# Designing a minibinder against a Bacillus BsuPI domain

An exposed stretch of protein strand poses a mixed chemical problem. Its backbone offers hydrogen bonds that water can also make, while its side chains put greasy and charged groups close together. A binder has to accommodate all of them at once.

Here that site belongs to a Bacillus protein containing the intracellular proteinase inhibitor BsuPI domain, and the binder has 73 residues. All structures and binding effects are computed, not measured.

Target sequence: MENQEVVLSVDAIQEPEQIKFNMSLKNQSERAVEFQFSTGQKFELVVYDSDNKERYRYSKDKMFTQAFQNMTLEPGETYDFSDVWKEVPEPGTYEVKVTFKGKAENLKQVQAVQEFEVK

Starting binder: SVRARLLRRLRLLNANKPPGGRITVSLEDMARQGLLVPPAEFRELLIEAGLPPAEVREYAAKYADFIERYRRQ

Predicted starting complex, target first:
């Protein structure tokens, strides 16, 4: 298991008419991590079906500010965020990939991948 | 007016905000609120709102694609 300073997780929850994604970004280190964003888009989220076809993308129908922003994640701190795909696709196995768009010195881009089932 | 309300919304995309501020403009929300104009006019509003040329191209294309899908309903 790779020991990572910052860890991203995602959980997909099927609701009657939508799929909700809950994301958690945790600083597991003993130092504060400062993330810098070049736009208002803090993350990307994409859902693929079993044929690897893109079914949903968070940014598809959105426009984001150009404003420079930052965010500090203190030791042990968690940043929670979410997104909703406002439909329920056909039953099957899907994969969600989340990319955190914040950049931090000496840190590889933080990503999470999770399989989930739709019933 | 629809144009004035839309322009005000789009100017938020060009706002330089202090830390903690983030503005996202959702095309679905705009449609729900009746804030839609023809694609050529939308492009003009993006320019009027002061967005850089690369952003104008990106968002004008995104809007045109959205409107095409929206009107097929």
């Amino acid at each position: 298991m790779e020991n990572q300073e910052v860890v991203l997780s995602v959980d997909a929850i099927q609701e009657p008419e939508q799929i909700k994604f809950n994301m958690s970004l945790k600083n597991q280190s003993e130092r504060a991590v400062e993330f810098q964003f070049s736009t208002g888009q803090k993350f990307e989220l994409v859902v693929y079906d079993s044929d690897n076809k893109e079914r949903y993308r968070y940014s598809k129908d959105k426009m984001f500010t150009q404003a420079f922003q930052n965010m500090t994640l203190e030791p042990g701190e968690t940043y929670d965020f979410s997104d909703v795909w406002k439909e329920v696709p056909e039953p099957g196995t899907y994969e969600v990939k989340v990319t955190f768009k914040g950049k931090a010195e000496n840190l590889k881009q933080v990503q999470a991948v999770q399989e989930f089932e739709v019933k | 007016s629809v144009r004035a309300r839309l322009l005000r919304r789009l100017r938020l995309l060009n706002a330089n905000k202090p830390p903690g501020g983030r503005i996202t403009v959702s095309l679905e929300d705009m449609a729900r609120q009746g804030l839609l104009v023809p694609p050529a006019e939308f492009r003009e509003l993006l320019i009027e709102a002061g967005l850089p040329p690369a952003e104008v191209r990106e968002y004008a294309a995104k809007y045109a694609d959205f409107i095409e899908r929206y009107r097929r309903q």

Each variant makes one or two swaps in the best binder so far, called the reference, and is compared with it.

## 1. R22L and R69Y

Binder loop residue R22 has no stable contact, while R69 in helix 4 forms a salt bridge with target D61. How would binding shift with R22L and R69Y?

Result: It would likely weaken sharply, so the starting design remains the reference.

No reliable bound structure emerges. Losing the salt bridge is a plausible cause, though either swap could be responsible.

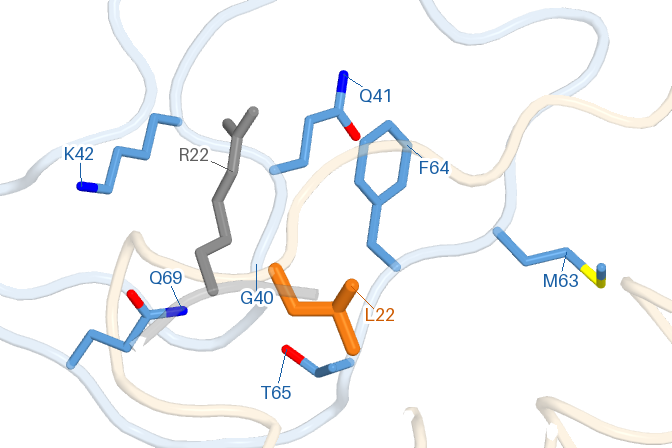
R22L overlaid on the reference pose, with the old side chain gray, the new one orange and target residues, including G40, K42 and T65, blue. Dashes in these pictures mark polar contacts in a single prediction; the description keeps to bonds found in a majority of the models.

## 2. L27F

In binder helix 2, L27 rests against target D61 and M63 and shares a backbone hydrogen bond with D61. Is binding preserved, improved or reduced following L27F?

Result: Improved, by prediction. F27 is carried forward.

F27 keeps the same partners, although binder E55 loses its hydrogen bond to target Q66. The larger ring probably fills the space beside the methionine more fully.

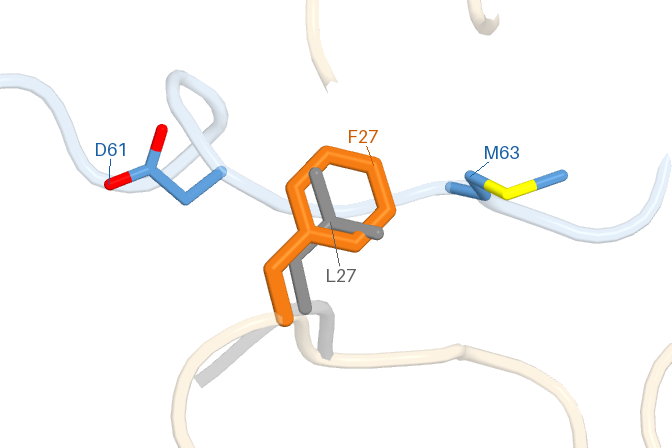
L27F beside target D61 and M63.

## 3. F27H

The binder's F27 now lies against target D61 and M63. Does F27H hurt binding?

Result: Yes, predicted binding suffers badly. F27 stays.

The complex can no longer be placed with confidence. Histidine is aromatic too, but smaller and more polar, suggesting that this spot needs hydrophobic surface more than a ring as such.

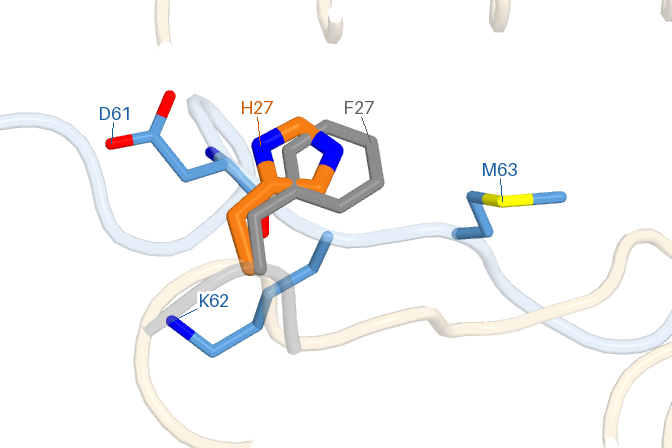
F27H overlaid on the reference pose, near target D61, K62 and M63.

## 4. Y59W

Y59, in binder helix 4, presses on target M63 and hydrogen bonds to the backbone of target F64. Is the Y59W variant better, worse or the same?

Result: Far worse in predicted binding. Y59 stays.

No dependable pose is found. Tryptophan is bulkier and lacks tyrosine's hydroxyl, so it may both crowd the site and forfeit the hydrogen bond.

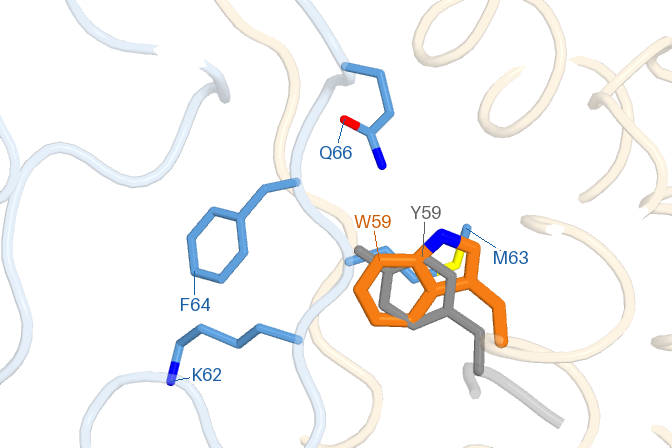
Y59W with target K62, M63, F64 and Q66.

## 5. V25E and Y59M

V25, on the binder's strand, pairs its backbone with target M63 and, like Y59, touches that residue. Do V25E and Y59M improve binding?

Result: No, computed binding declines, and neither is kept.

E25 preserves the pairing. M59 touches target M63 and T65 but makes no bond to F64, and binder L10 and L13 lose contact with target M63. A loosened hydrophobic cluster may be the cost.

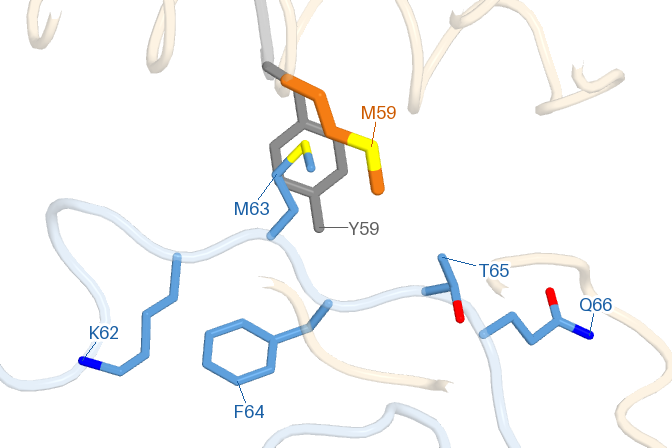
Y59M among target M63, F64 and T65.

## 6. F42A and Y59L

F42, in binder helix 3, joins Y59 around target M63. What would happen to binding with F42A and Y59L?

Result: It would probably fall steeply. The reference stands.

The bound arrangement becomes uncertain. Removing both rings likely leaves the methionine poorly enclosed, though their separate contributions are unknown.

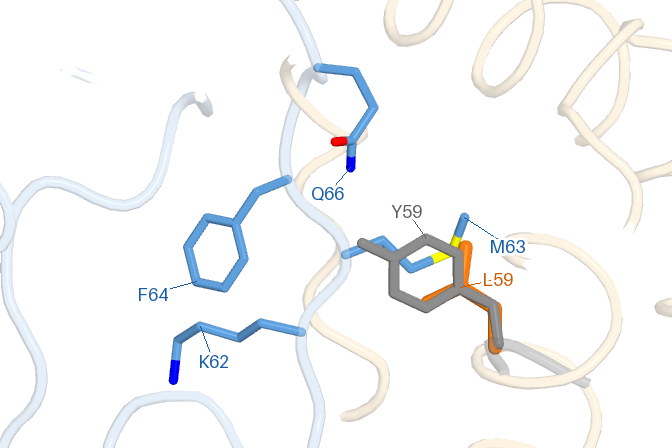
Y59L overlaid on the reference pose, near target M63, F64 and Q66.

## 7. I23T and T24E

Binder loop residue I23 touches target T65 and bonds to its backbone, while strand residue T24 lies against target F64. Do I23T and T24E preserve, improve or reduce binding?

Result: They improve predicted binding, and both join the reference.

T23 keeps the backbone bond and adds a hydrogen bond to the backbone of target G40. E24 bonds to target Y58 and lies along K62 and F64. Binder N16 also gains bonds to the target backbone at Q66 and A67. This wider polar network probably helps, but neither swap can claim sole credit.

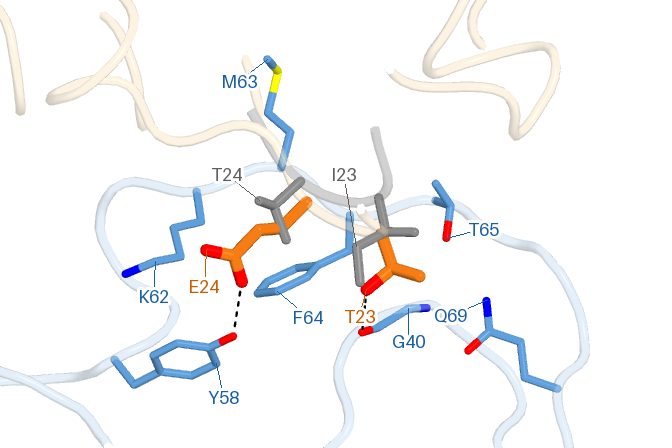
I23T and T24E with target G40, Y58, K62, F64 and T65.

## 8. T23Q and V25I

Binder T23 links target G40 and T65, and V25 sits against target M63. Is there a binding penalty for T23Q with V25I?

Result: No, the pair is predicted to be essentially neutral. The reference is unchanged.

Q23 trades the bond to target G40 for bonds to K42 and Q69. I25 keeps its backbone pairing but loses its packing, and binder N16 loses its bonds. Gains and losses may cancel.

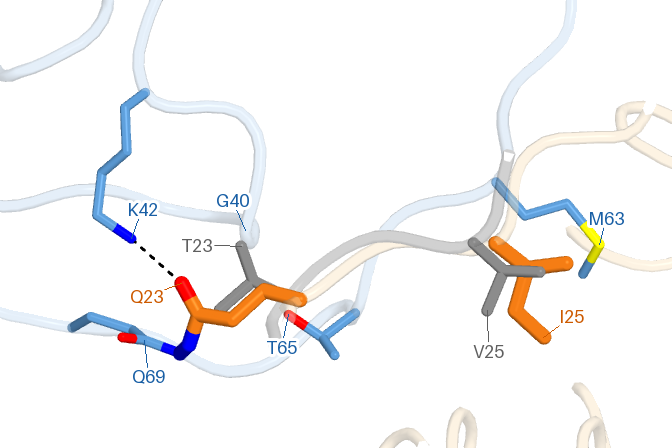
T23Q and V25I with target G40, K42, M63, T65 and Q69.

## 9. T23N and Y59L

The binder's T23 and Y59 hydrogen bond to the target backbone at G40 and F64, respectively. Is binding better, worse or the same with T23N and Y59L?

Result: Worse, as modelled. Both are dropped.

N23 bonds to target Q69 in place of G40, and L59 touches target M63 without bonding to F64. Since Q23 is tolerated with a similar trade, Y59L is the likelier culprit.

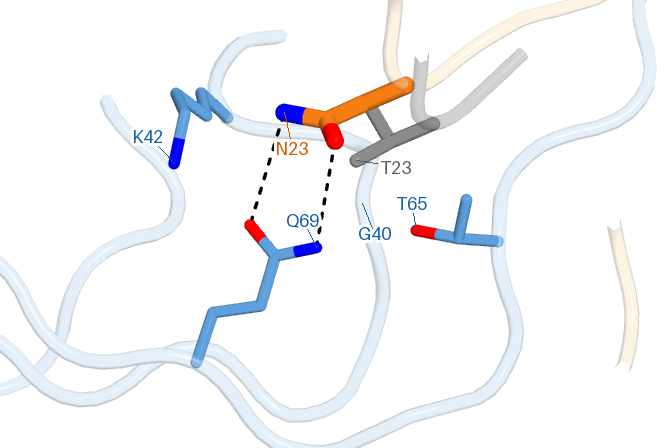
T23N near target G40, K42, T65 and Q69.

## 10. P18E and F66K

Binder loop residue P18 touches target T65, and F66 in helix 4 covers target D61. Does binding improve with P18E and F66K?

Result: No, predicted binding drops greatly. The reference holds.

The binder docks differently, with K66 at target M1 and E18 grazing target Q109. Charged side chains may be poor substitutes at one or both of the original packing contacts.

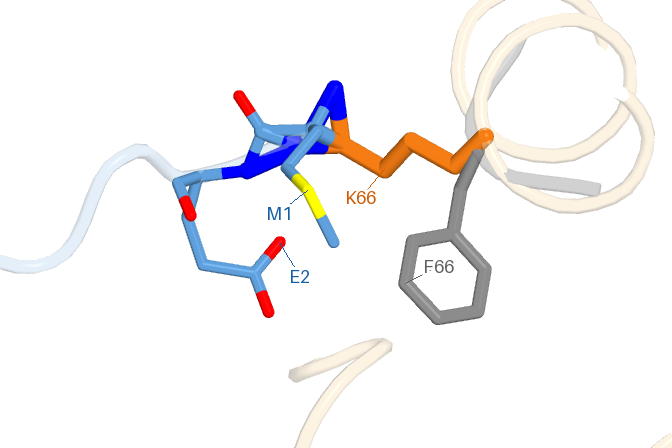
F66K near target M1 and E2, with the reference overlaid on the variant's pose.

## 11. F42V and R69K

Binder F42 contacts target M63, and R69 pairs with target D61. How would binding respond to F42V and R69K?

Result: It would likely weaken, so neither is adopted.

V42 scarcely reaches the methionine. K69 loses the salt bridge yet remains near the positive target K60. Either change could hurt, and keeping a charge evidently need not keep its interaction.

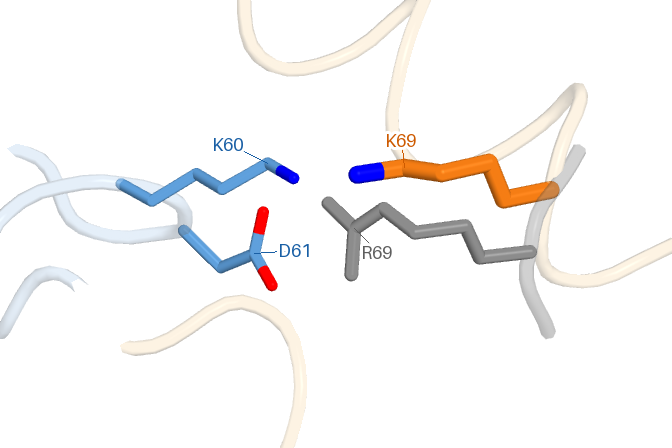
R69K beside target K60 and D61.

## 12. N16G and P18L

Binder loop residues N16 and P18 touch target T65, and N16 also bonds to the target backbone at Q66 and A67. Is binding preserved, improved or reduced after N16G and P18L?

Result: Improved in the prediction. Both carry forward.

G16 gives up those bonds and only brushes the target, while L18 rests on target T65. The contacts do not explain the gain; perhaps a more flexible loop seats the leucine well.

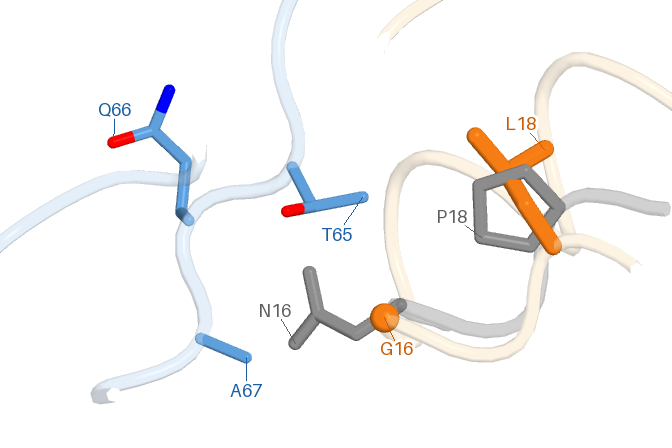
N16G and P18L with target T65, Q66 and A67.

## 13. N14A and E55R

N14, in binder helix 1, has no lasting contact. E55, in helix 4, hydrogen bonds to target Q66 in this reference. Do N14A and E55R hurt binding?

Result: No, they are predicted to help, and both are kept.

A14 skims target Q66, R55 maintains the hydrogen bond, and binder L13 regains a backbone bond to that glutamine. The pair may settle this end of the interface.

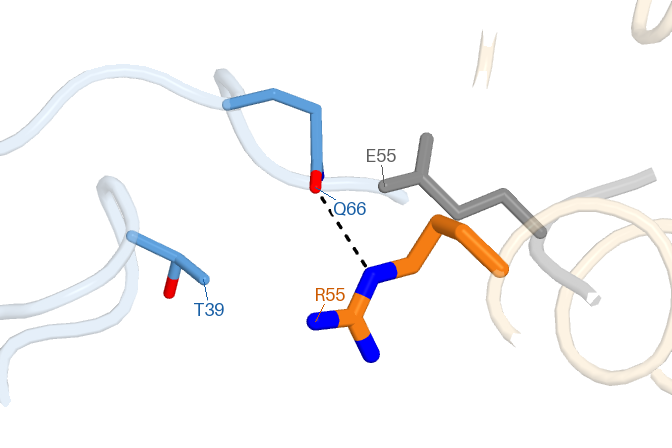
E55R with target T39 and Q66.

## 14. R55Q and F66V

Binder R55 bonds to target Q66, and F66 leans on target D61. Is the variant with R55Q and F66V better, worse or the same?

Result: Worse in computed binding. The reference stays.

Q55 retains its bond, but V66 shifts to target K60. Binder R69 loses its salt bridge and L13 its backbone bond, which probably outweighs a new hydrogen bond from binder Y70 to target D61.

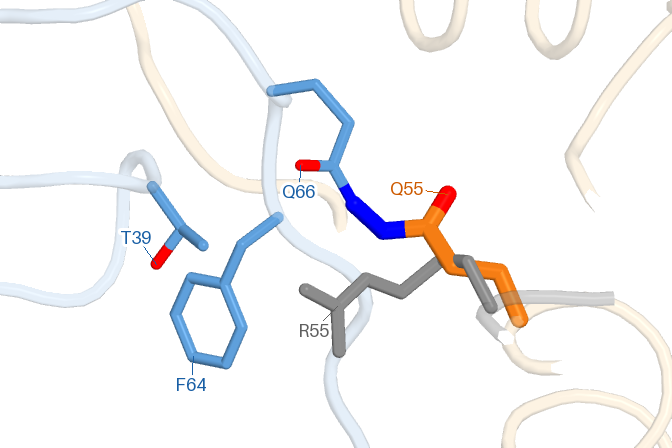
R55Q with target T39, F64 and Q66.

## 15. L13H and R55N

L13, in binder helix 1, spans target M63, F64 and T65, and both it and R55 bond to target Q66. Do L13H and R55N improve binding?

Result: No, modelled binding declines severely. Neither is retained.

H13 bonds to the target backbone at F64 and T65, but both bonds to Q66 vanish. Binder L18 and V25 also lose packing. A polar ring may disrupt the hydrophobic cluster, and N55 may be too short.

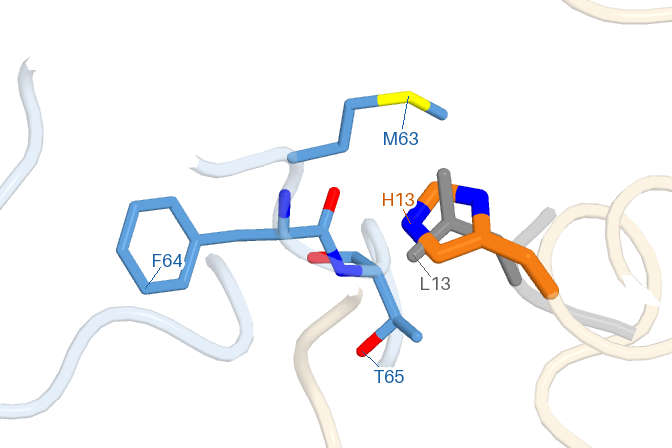
L13H against target M63, F64 and T65.

## 16. A14R and T23H

Binder A14 hardly meets target Q66, while T23 bonds to target G40 and T65. How would binding shift with A14R and T23H?

Result: It would probably not shift, and the reference remains.

R14 stays peripheral. H23 keeps the backbone bond to target T65 and exchanges the G40 bond for one to Q69. Position 23 appears to accept several polar side chains.

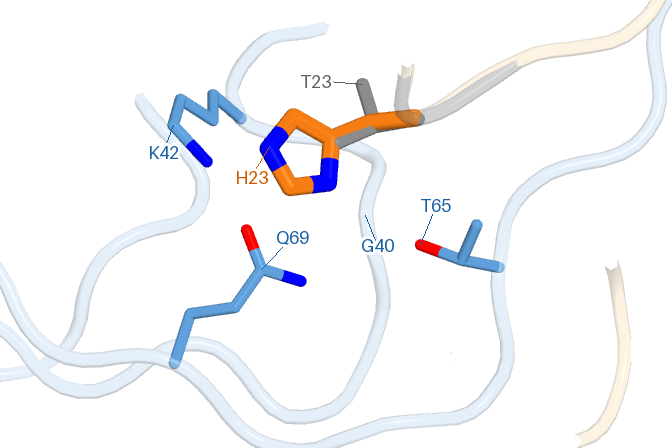
T23H near target G40, K42, T65 and Q69.

## 17. L51G and F66I

Binder loop residue L51 lightly brushes target Q66, and F66 abuts target D61. Is binding preserved, improved or reduced following L51G and F66I?

Result: Reduced, according to the prediction. Both are set aside.

G51 makes no stable contact. I66 still touches target D61, but the binder's R69 salt bridge and L13 backbone bond disappear, as in variant 14. The F66 ring may help position that bridge, though glycine could also loosen the loop.

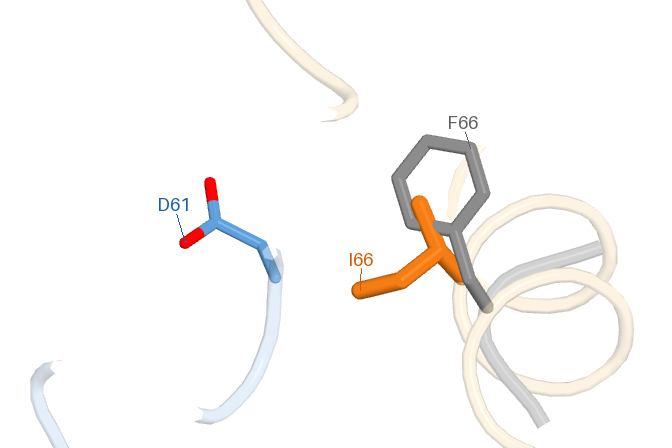
F66I beside target D61.

## 18. L18H and F27Y

Binder L18 rests on target T65, and F27 on target D61 and M63. Do L18H and F27Y harm binding?

Result: Yes, binding is expected to suffer. Neither is kept.

H18 nearly loses contact. Y27 keeps its partners, but binder K62 loses a bond to the backbone of target K62. Added polarity at either packing position could account for the decline.

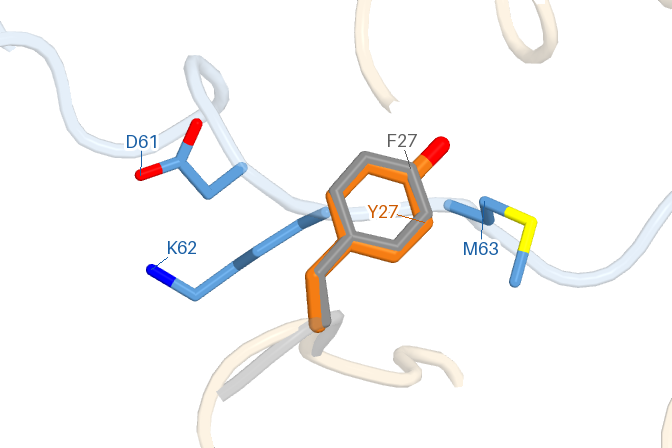
F27Y with target D61, K62 and M63.

## What this target wants

The best design is variant 13, which combines N14A, N16G, P18L, I23T, T24E, L27F and E55R. Its predicted binding is far better than the start's, and its interface is modelled confidently.

Final binder: SVRARLLRRLRLLAAGKLPGGRTEVSFEDMARQGLLVPPAEFRELLIEAGLPPARVREYAAKYADFIERYRRQ

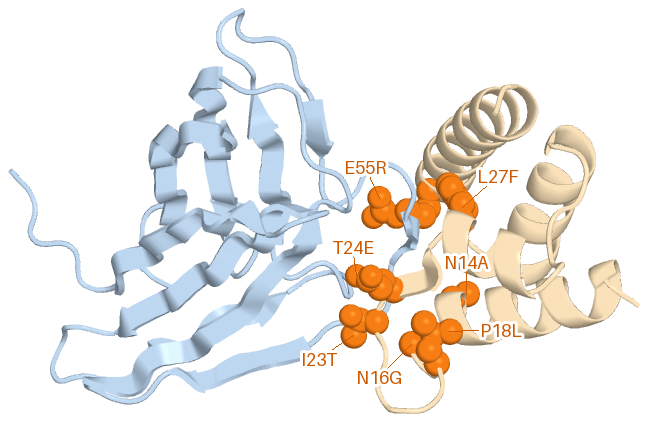
The final complex, with the target pale blue, the binder pale orange and side chains that differ from the start as orange spheres.

The predictions favor a hydrophobic enclosure for target M63, built from binder L10, L13, V25, F27, F42 and Y59. Phenylalanine does best among the residues tried at 27, and tyrosine at 59, where it also bonds to the target backbone. Backbone hydrogen bonds from binder positions 13, 23, 25 and 27 align the two chains.

Around this core, they favor binder F66 and R69 together at target D61, a polar residue at 23, and E24 near target Y58 and K62. Binder G16 with L18, and A14 with R55, suit the region around target T65 and Q66, though these gains are seen only in pairs.

They argue against putting polar or charged groups at the hydrophobic contacts, shrinking the binder's rings at 42, 59 or 66, enlarging 59 to tryptophan, or giving up the salt bridge to target D61.